Substitutions in a nanobody against a clostridial L7Ae-like protein

The target was the 50S ribosomal protein L7Ae-like protein from Clostridia, possibly a single domain of it. The site combined one face of a helix with neighboring strands and loops, mixing hydrophobic and charged side chains.

Target sequence: MLFYNSLQRRVLMKLEELAKVQITVGTKSLMRRLNADEVQEVFLADDADLYLKQKVTTLCDERNVPVNKVRSMQELGQACGVKVDTAAVGVLK

Starting nanobody sequence: QVQLQESGGGLVAAGGSLRLSCAASGNSISDYILGWYRQAPGKERELVASINIFDVTNYADSVKGRFTISRDNAKNTVYLAMASLKPEDTAVYYCAARLVRYRELFLKGVEDADYWGQGTQVTVSS

Predicted structure:
């Protein structure tokens, strides 16, 4: 159903768009960039370790950065063009 | 939108256990932040537990270590397992949900929930 209301606007990037933007890969780099207010959106794999998901979602909430859920680390790694499973990616401002 | 229906409430002796269920319909809960709130007679409704879209959980201090929130996206259901129940846990328990939008990742207060169930009574006898 189409919902005609400006409050229902789509705010998240599509996964395939990661190949066309500047990103940071890996939790340590991501956390540093989040604390520096350099990240506009995070992609987080649903099958990543729960402790990592807790750290990332908590900091993103504090910094008002949206988090896009990706089904798996394999899917996220492929979208970034890397050959390893990837838990978290930040889209840089 | 999503409709929520609680079940599993009832009368239980102090020290006992109870599991609440909240069945959702109309939409998948996989993109919702979900929570349980409770309201005791004469008191304001308070957040008891929440679970975000990544299964990260938060609990009120009064229930930590005794209550566990969980969800099963395949059954479109959220649960609250309650153990070591005390008479002060007596309340109407409400299932609540918020659709994840731009940056909201956790339920924190009553104003954060968009959808509510009708509630289920839990009574803990001494």
């Amino acid at each position: 159903m189409l919902f005609y209301n400006s409050l229902q606007r789509r705010v998240l990037m599509k996964l395939e768009e990661l190949a066309k933007v500047q990103i940071t890969v890996g939790t340590k780099s991501l956390m540093r960039r989040l604390n520096a207010d350099e990240v506009q959106e995070v992609f987080l794999a649903d099958d990543a370790d729960l402790y990592l998901k807790q750290k990332v979602t908590t900091l993103c909430d504090e910094r008002n950065v949206p988090v896009n859920k990706v089904r798996s680390m394999q899917e996220l790694g492929q979208a970034c063009g890397v050959k390893v499973d990837t838990a978290a990616v930040g889209v840089l401002k | 939108q999503v409709q929520l229906q609680e079940s599993g409430g009832g009368l239980v002796a102090a020290g006992g256990s109870l599991r609440l269920s909240c069945a959702a319909s109309g939409n998948s809960i996989s993109d919702y932040i979900l929570g349980w709130y409770r309201q005791a007679p004469g008191k304001e409704r308070e957040l008891v537990a929440s679970i975000n879209i990544f299964d990260v959980t938060n609990y009120a201090d009064s229930v930590k270590g005794r209550f566990t929130i969980s969800r099963d996206n395949a059954k479109n259901t959220v649960y609250l397992a309650m153990a070591s129940l005390k008479p002060e846990d007596t309340a109407v328990y409400y299932c609540a949900a918020r659709l994840v939008r731009y940056r909201e990742l956790f339920l924190k207060g009553v104003e954060d929930a968009d959808y509510w169930g009708q509630g289920t009574q839990v009574t803990v006898s001494s």

Residues are numbered sequentially along each chain, without an antibody scheme. All structures and effects on binding were computed, and none was tested experimentally.

The target's helix presented Lys53, Gln54, Thr57 and Asp61, with Leu44, Val67 and Lys69 on the strands. Each mutant was made from, and compared with, the incumbent, meaning the best design so far.

The first mutant was Val56Tyr+Leu105Thr. Val56 in CDR2 had rested against target Lys53 and Gln54, and Leu105 in CDR3 against target Thr57, Cys60, Asp61 and Val67. The pair was a large predicted loss for binding. No reliable complex emerged; added bulk at 56 or lost hydrophobic surface at 105 could have been responsible.

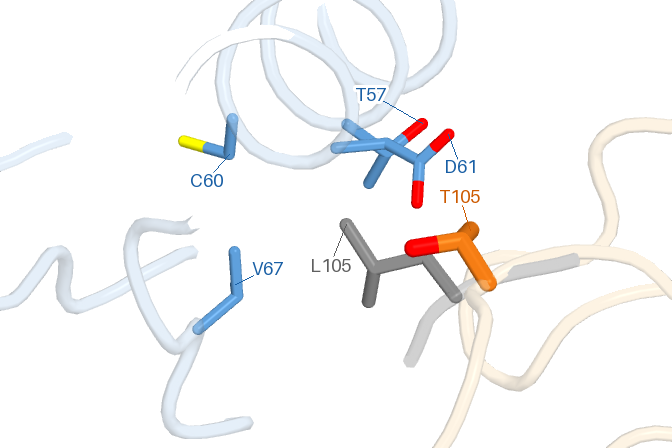
Leu105Thr overlaid on the earlier pose, with the old side chain gray, the new one orange, and target Thr57, Cys60, Asp61 and Val67 blue. Dashes in these pictures mark polar contacts in a single prediction; the text goes by what most predictions agree on, which may be fewer bonds.

Arg101Tyr+Phe106Ile changed two CDR3 residues: the arginine grazed target Leu7 and Val11, and the phenylalanine lay against target Asp61. Applied to the incumbent, it strongly disfavored modeled binding. The nanobody could not be placed with confidence, and neither substitution could be singled out.

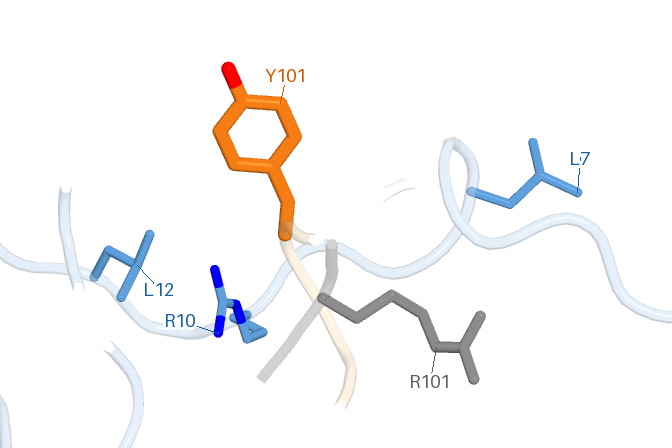
Arg101Tyr with target Leu7, Arg10 and Leu12.

Ser30Asp+Arg101Val replaced the same arginine along with a CDR1 serine that shared a backbone hydrogen bond with target Lys69. This mutant was dropped, being predicted to bind far worse. It had no dependable pose. Arg101 may have mattered more than its light contacts suggested, though it was never changed alone.

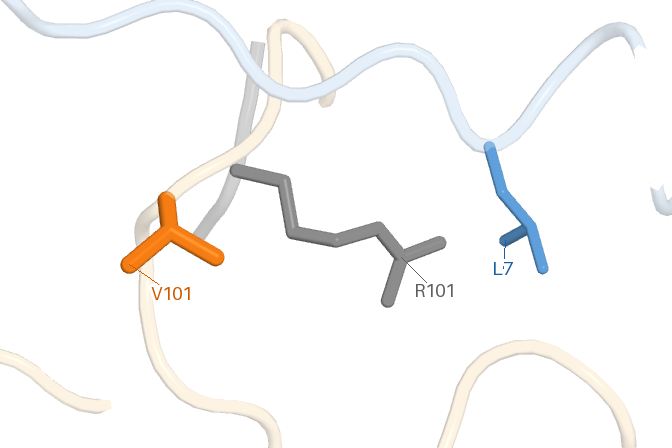
Arg101Val with target Leu7.

Phe106Leu exchanged only the ring lying against target Asp61. It sharply lowered predicted affinity. No convincing complex remained, suggesting that this position needed a broad, flat ring and that hydrophobicity alone was insufficient.

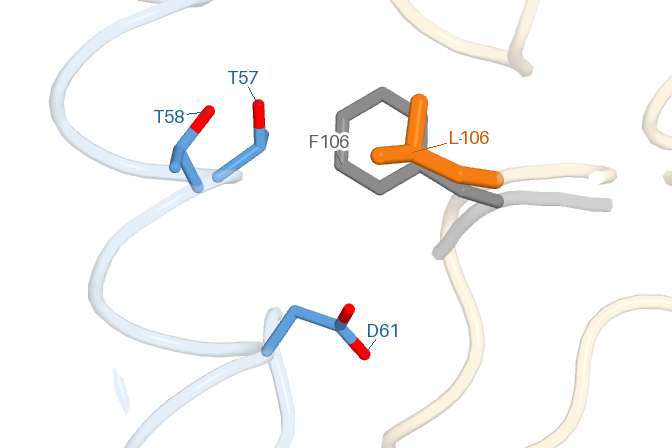
Phe106Leu with target Thr57, Thr58 and Asp61.

Asp112Thr removed a CDR3 charge that had no persistent partner on the target. The mutant was expected to bind about as avidly as the incumbent and was not kept. Threonine likewise stayed out of the interface.

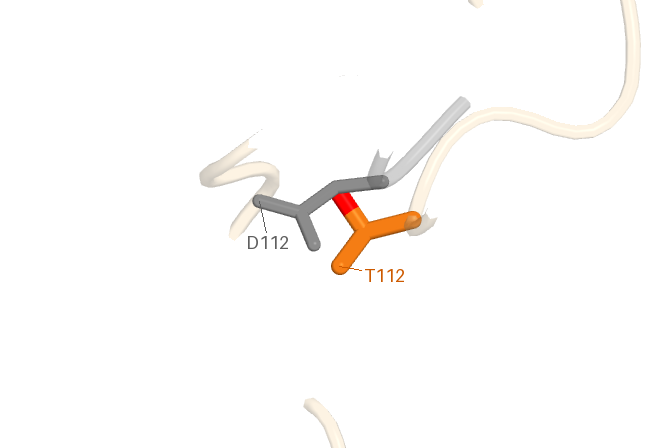
Asp112Thr, with no target residue near enough to draw.

Tyr102Trp+Leu105Tyr enlarged two CDR3 residues, the first touching target Val11 and the second lodged between the target's helix and Val67. It was a predicted loss for binding. The tryptophan shifted to target Pro66, while the new tyrosine hydrogen-bonded to the backbone of target Val65 and Val67 but left Thr57 and Cys60. The added bonds perhaps failed to repay the lost packing.

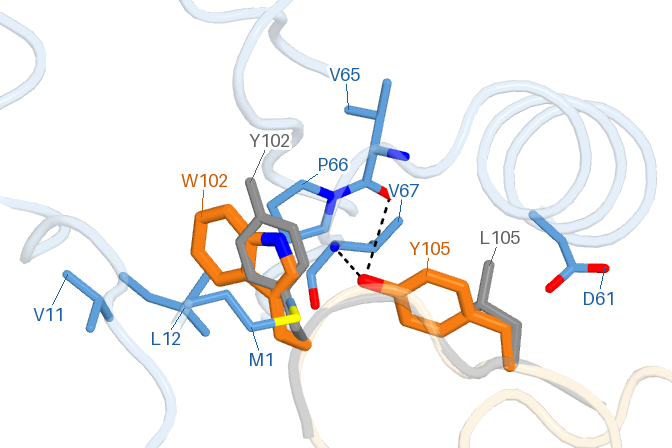
Tyr102Trp+Leu105Tyr with target Val11, Asp61, Val65, Pro66 and Val67.

Val56Tyr was then tried alone, at the valine beside target Lys53 and Gln54. It heavily disfavored computed binding. Again there was no trustworthy pose, so this substitution could have accounted for the first mutant's result, possibly by crowding the helix.

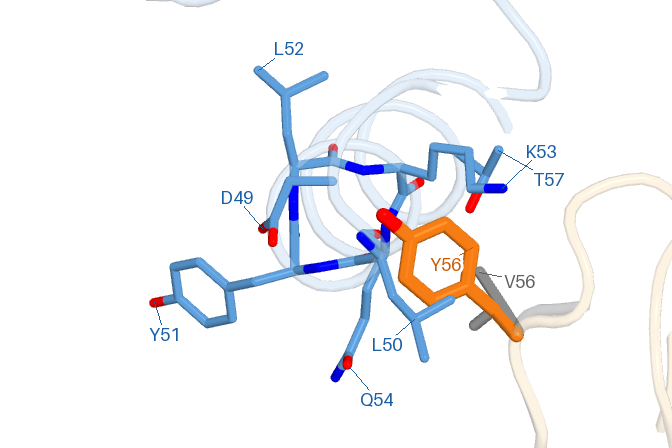
Val56Tyr overlaid on the earlier pose, with target Leu50, Lys53, Gln54 and Thr57.

Asp31Ser shortened a CDR1 residue that only brushed target Lys69. The prediction was essentially no gain, no loss, and the incumbent stayed. Serine made no lasting contact, while binder Tyr102 picked up target Gln8. The aspartate apparently contributed little.

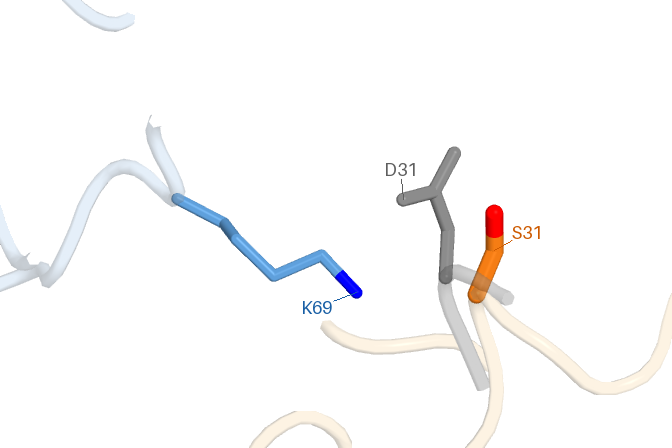
Asp31Ser with target Lys69.

Val56Leu added a single carbon to the side chain facing target Lys53 and Gln54. It greatly lowered predicted affinity. As with tyrosine, no settled pose was found, which suggested a close fit suited to compact, beta-branched valine.

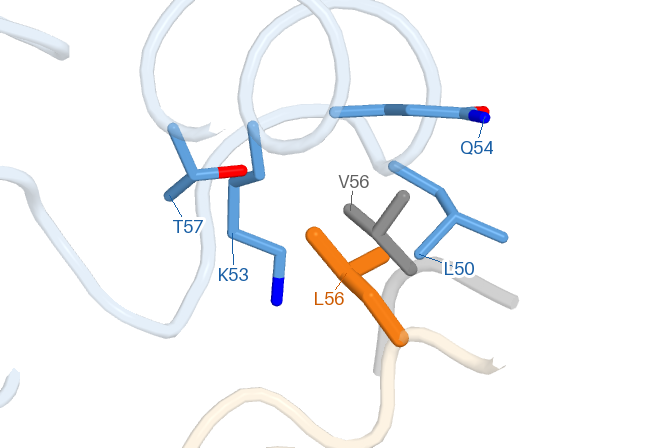
Val56Leu with target Leu50, Lys53, Gln54 and Thr57.

Asn58Arg altered a CDR2 residue that had made no regular contact with the target. The mutant was expected to bind far more avidly and became the incumbent. The arginine formed a salt bridge with target Asp61, while binder Tyr102 gained target Leu12 and binder Phe106 gained target Thr57. A long cationic side chain probably reached an acid that asparagine could not.

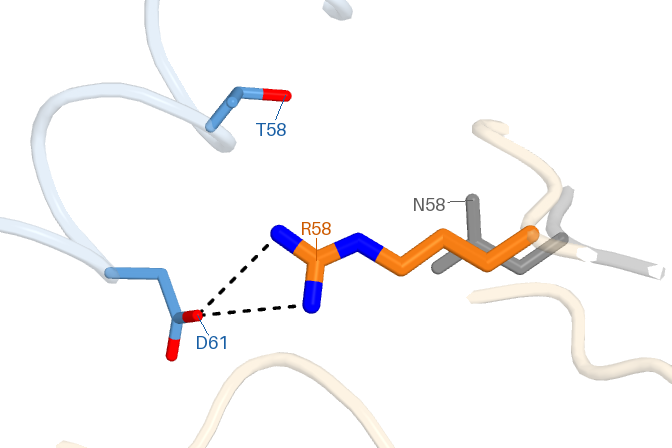
Asn58Arg with target Thr58 and Asp61.

Ile33Leu, on that background, moved a branch in a CDR1 side chain lacking stable target contacts. It was a predicted gain for binding and was carried forward. Leucine made none either, so the contacts did not explain the gain.

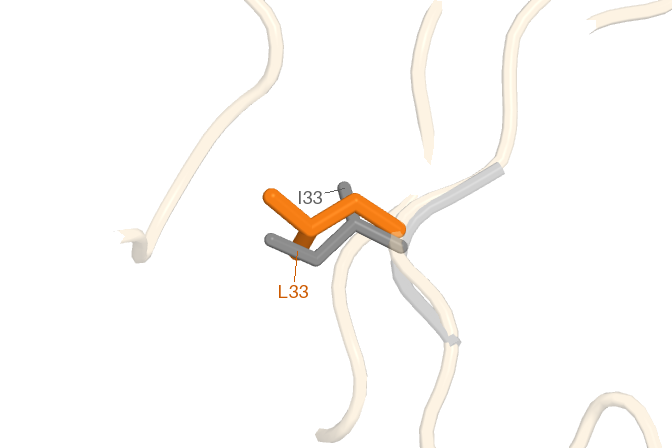
Ile33Leu, with no target residue within drawing range.

Val100Pro+Leu105Met paired a noncontacting CDR3 valine with the leucine that now lay against target Cys60, Asp61 and Val67. Applied to the incumbent, it disfavored modeled binding. Proline stayed off the target, methionine traded target Cys60 for Thr57, and binder Phe106 lost its own contact with that threonine. Proline may have constrained the loop, but the two effects were not separated.

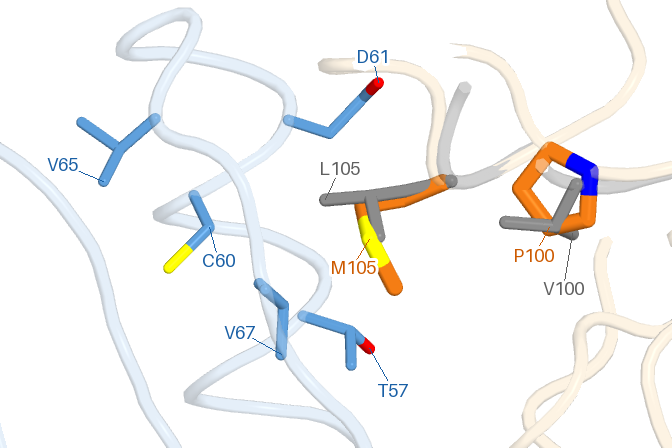
Val100Pro+Leu105Met with target Thr57, Cys60, Asp61 and Val67.

Phe54Trp enlarged the CDR2 ring nestled among target Leu44, Asp46, Lys53, Thr57, Val67 and Lys69. This mutant was predicted to bind worse and was set aside. Tryptophan kept all those neighbors except Asp46, so the pocket seemed to admit the larger ring but fit it less well.

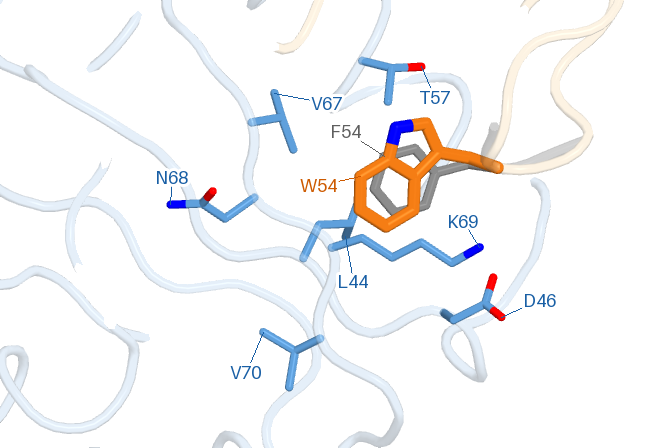
Phe54Trp with target Leu44, Asp46, Thr57, Val67 and Lys69.

Glu104Gly+Leu105Met removed a CDR3 acid with no steady partner and again replaced the leucine touching target Cys60, Asp61 and Val67. It raised predicted affinity, and both substitutions were kept. Gly104 grazed target Asp61, and Met105 met target Thr57, Asp61 and Val67, adding a backbone hydrogen bond with Asp61. Binder Asn52 also gained a hydrogen bond to target Thr57. Glycine may have relaxed the loop or removed repulsion near the target's acid, although methionine's own share remained unknown.

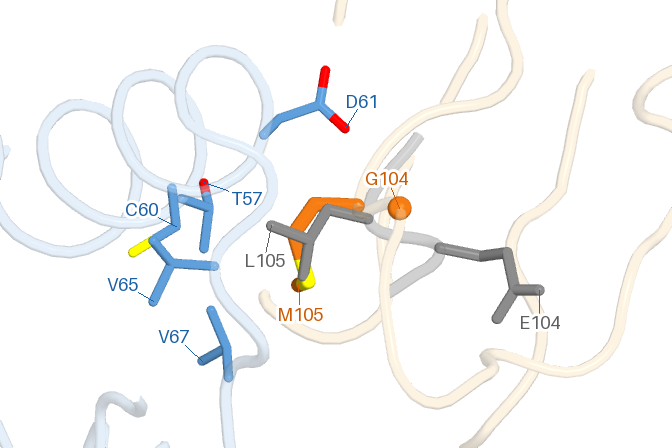
Glu104Gly+Leu105Met with target Thr57, Cys60, Asp61 and Val67.

Asp31His replaced an aspartate that by now formed a salt bridge with target Lys69. The mutant was expected to bind about as avidly as the incumbent, which was retained. The bridge disappeared, but binder Ile53 gained a backbone hydrogen bond with the same lysine. Either that compensated or the bridge had been worth little.

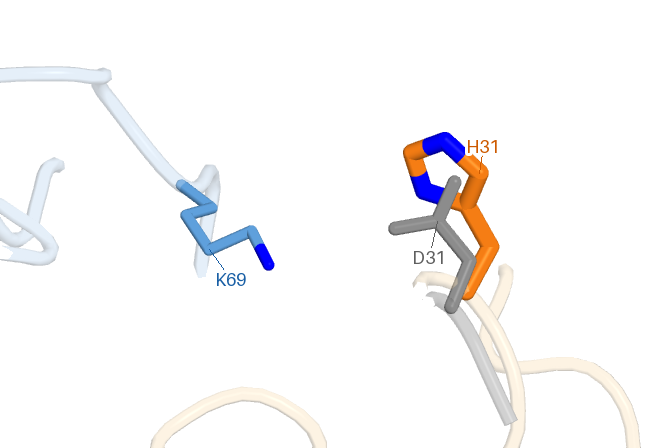
Asp31His with target Lys69.

Arg58Gly+Phe106Asp changed the arginine, now only skimming target Thr58 and Asp61, and the ring covering target Thr57 and Asp61. It was a large predicted loss for binding. Glycine made no contact, the new aspartate sat close to target Asp61, and the salt bridges from binder Lys108 and Asp31 were lost. Repulsion between the acids was a likely contributor, inseparable here from losing the arginine and the ring.

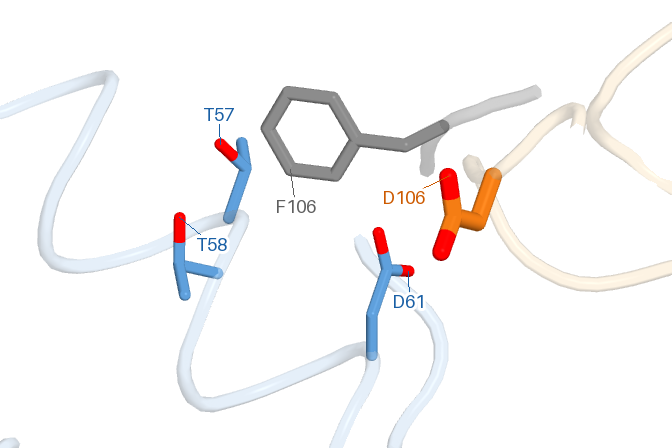
Phe106Asp with target Thr57, Thr58 and Asp61.

Phe54Arg put a positive charge in place of the ring held between the target's helix and its Leu44, Val67 and Lys69. It drastically lowered predicted affinity. No credible pose survived, plausibly because a partly hydrophobic pocket flanked by lysines was a poor home for arginine.

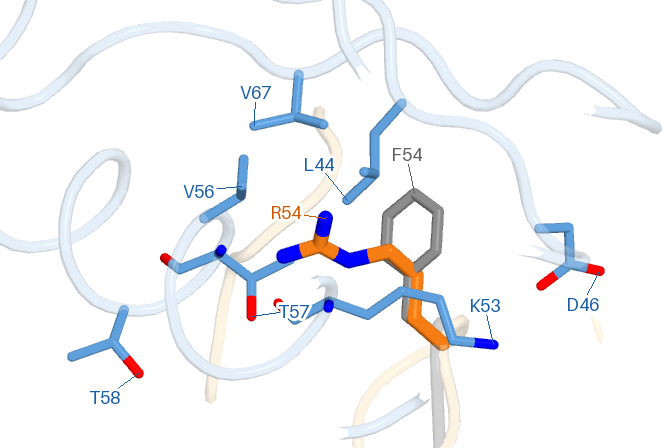
Phe54Arg overlaid on the earlier pose, with target Leu44, Asp46, Lys53, Thr57 and Val67.

The best design overall carried Ile33Leu+Asn58Arg+Glu104Gly+Leu105Met. It was predicted to bind far better than the starting nanobody, through a confidently modeled interface.

Final sequence: QVQLQESGGGLVAAGGSLRLSCAASGNSISDYLLGWYRQAPGKERELVASINIFDVTRYADSVKGRFTISRDNAKNTVYLAMASLKPEDTAVYYCAARLVRYRGMFLKGVEDADYWGQGTQVTVSS

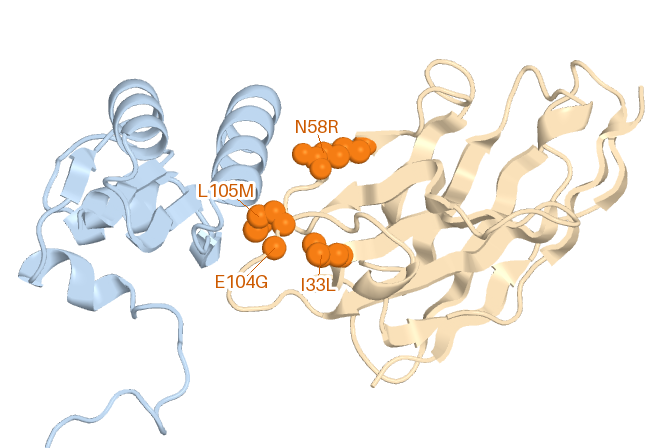
The final complex, with the target pale blue, the binder pale orange and the substituted side chains as orange spheres.

Overall, the predictions favored a close fit in CDR2, with phenylalanine at binder position 54 between the target's helix and strands and compact valine at 56 against the helix. In CDR3 they favored Tyr102 against the target's loops, Gly104 together with Met105, and the Phe106 ring over target Thr57 and Asp61. Positive charge suited the surroundings of target Asp61, where binder Lys108 held a salt bridge and Arg58 brought a large predicted gain, although its own bridge did not persist. Leucine was preferred at binder position 33 for no visible reason, while 31 and 112 tolerated the changes tried. The predictions argued against more bulk at binder positions 54 or 56, positive charge at 54, an aliphatic or acidic residue at 106 and, less certainly, replacing Arg101.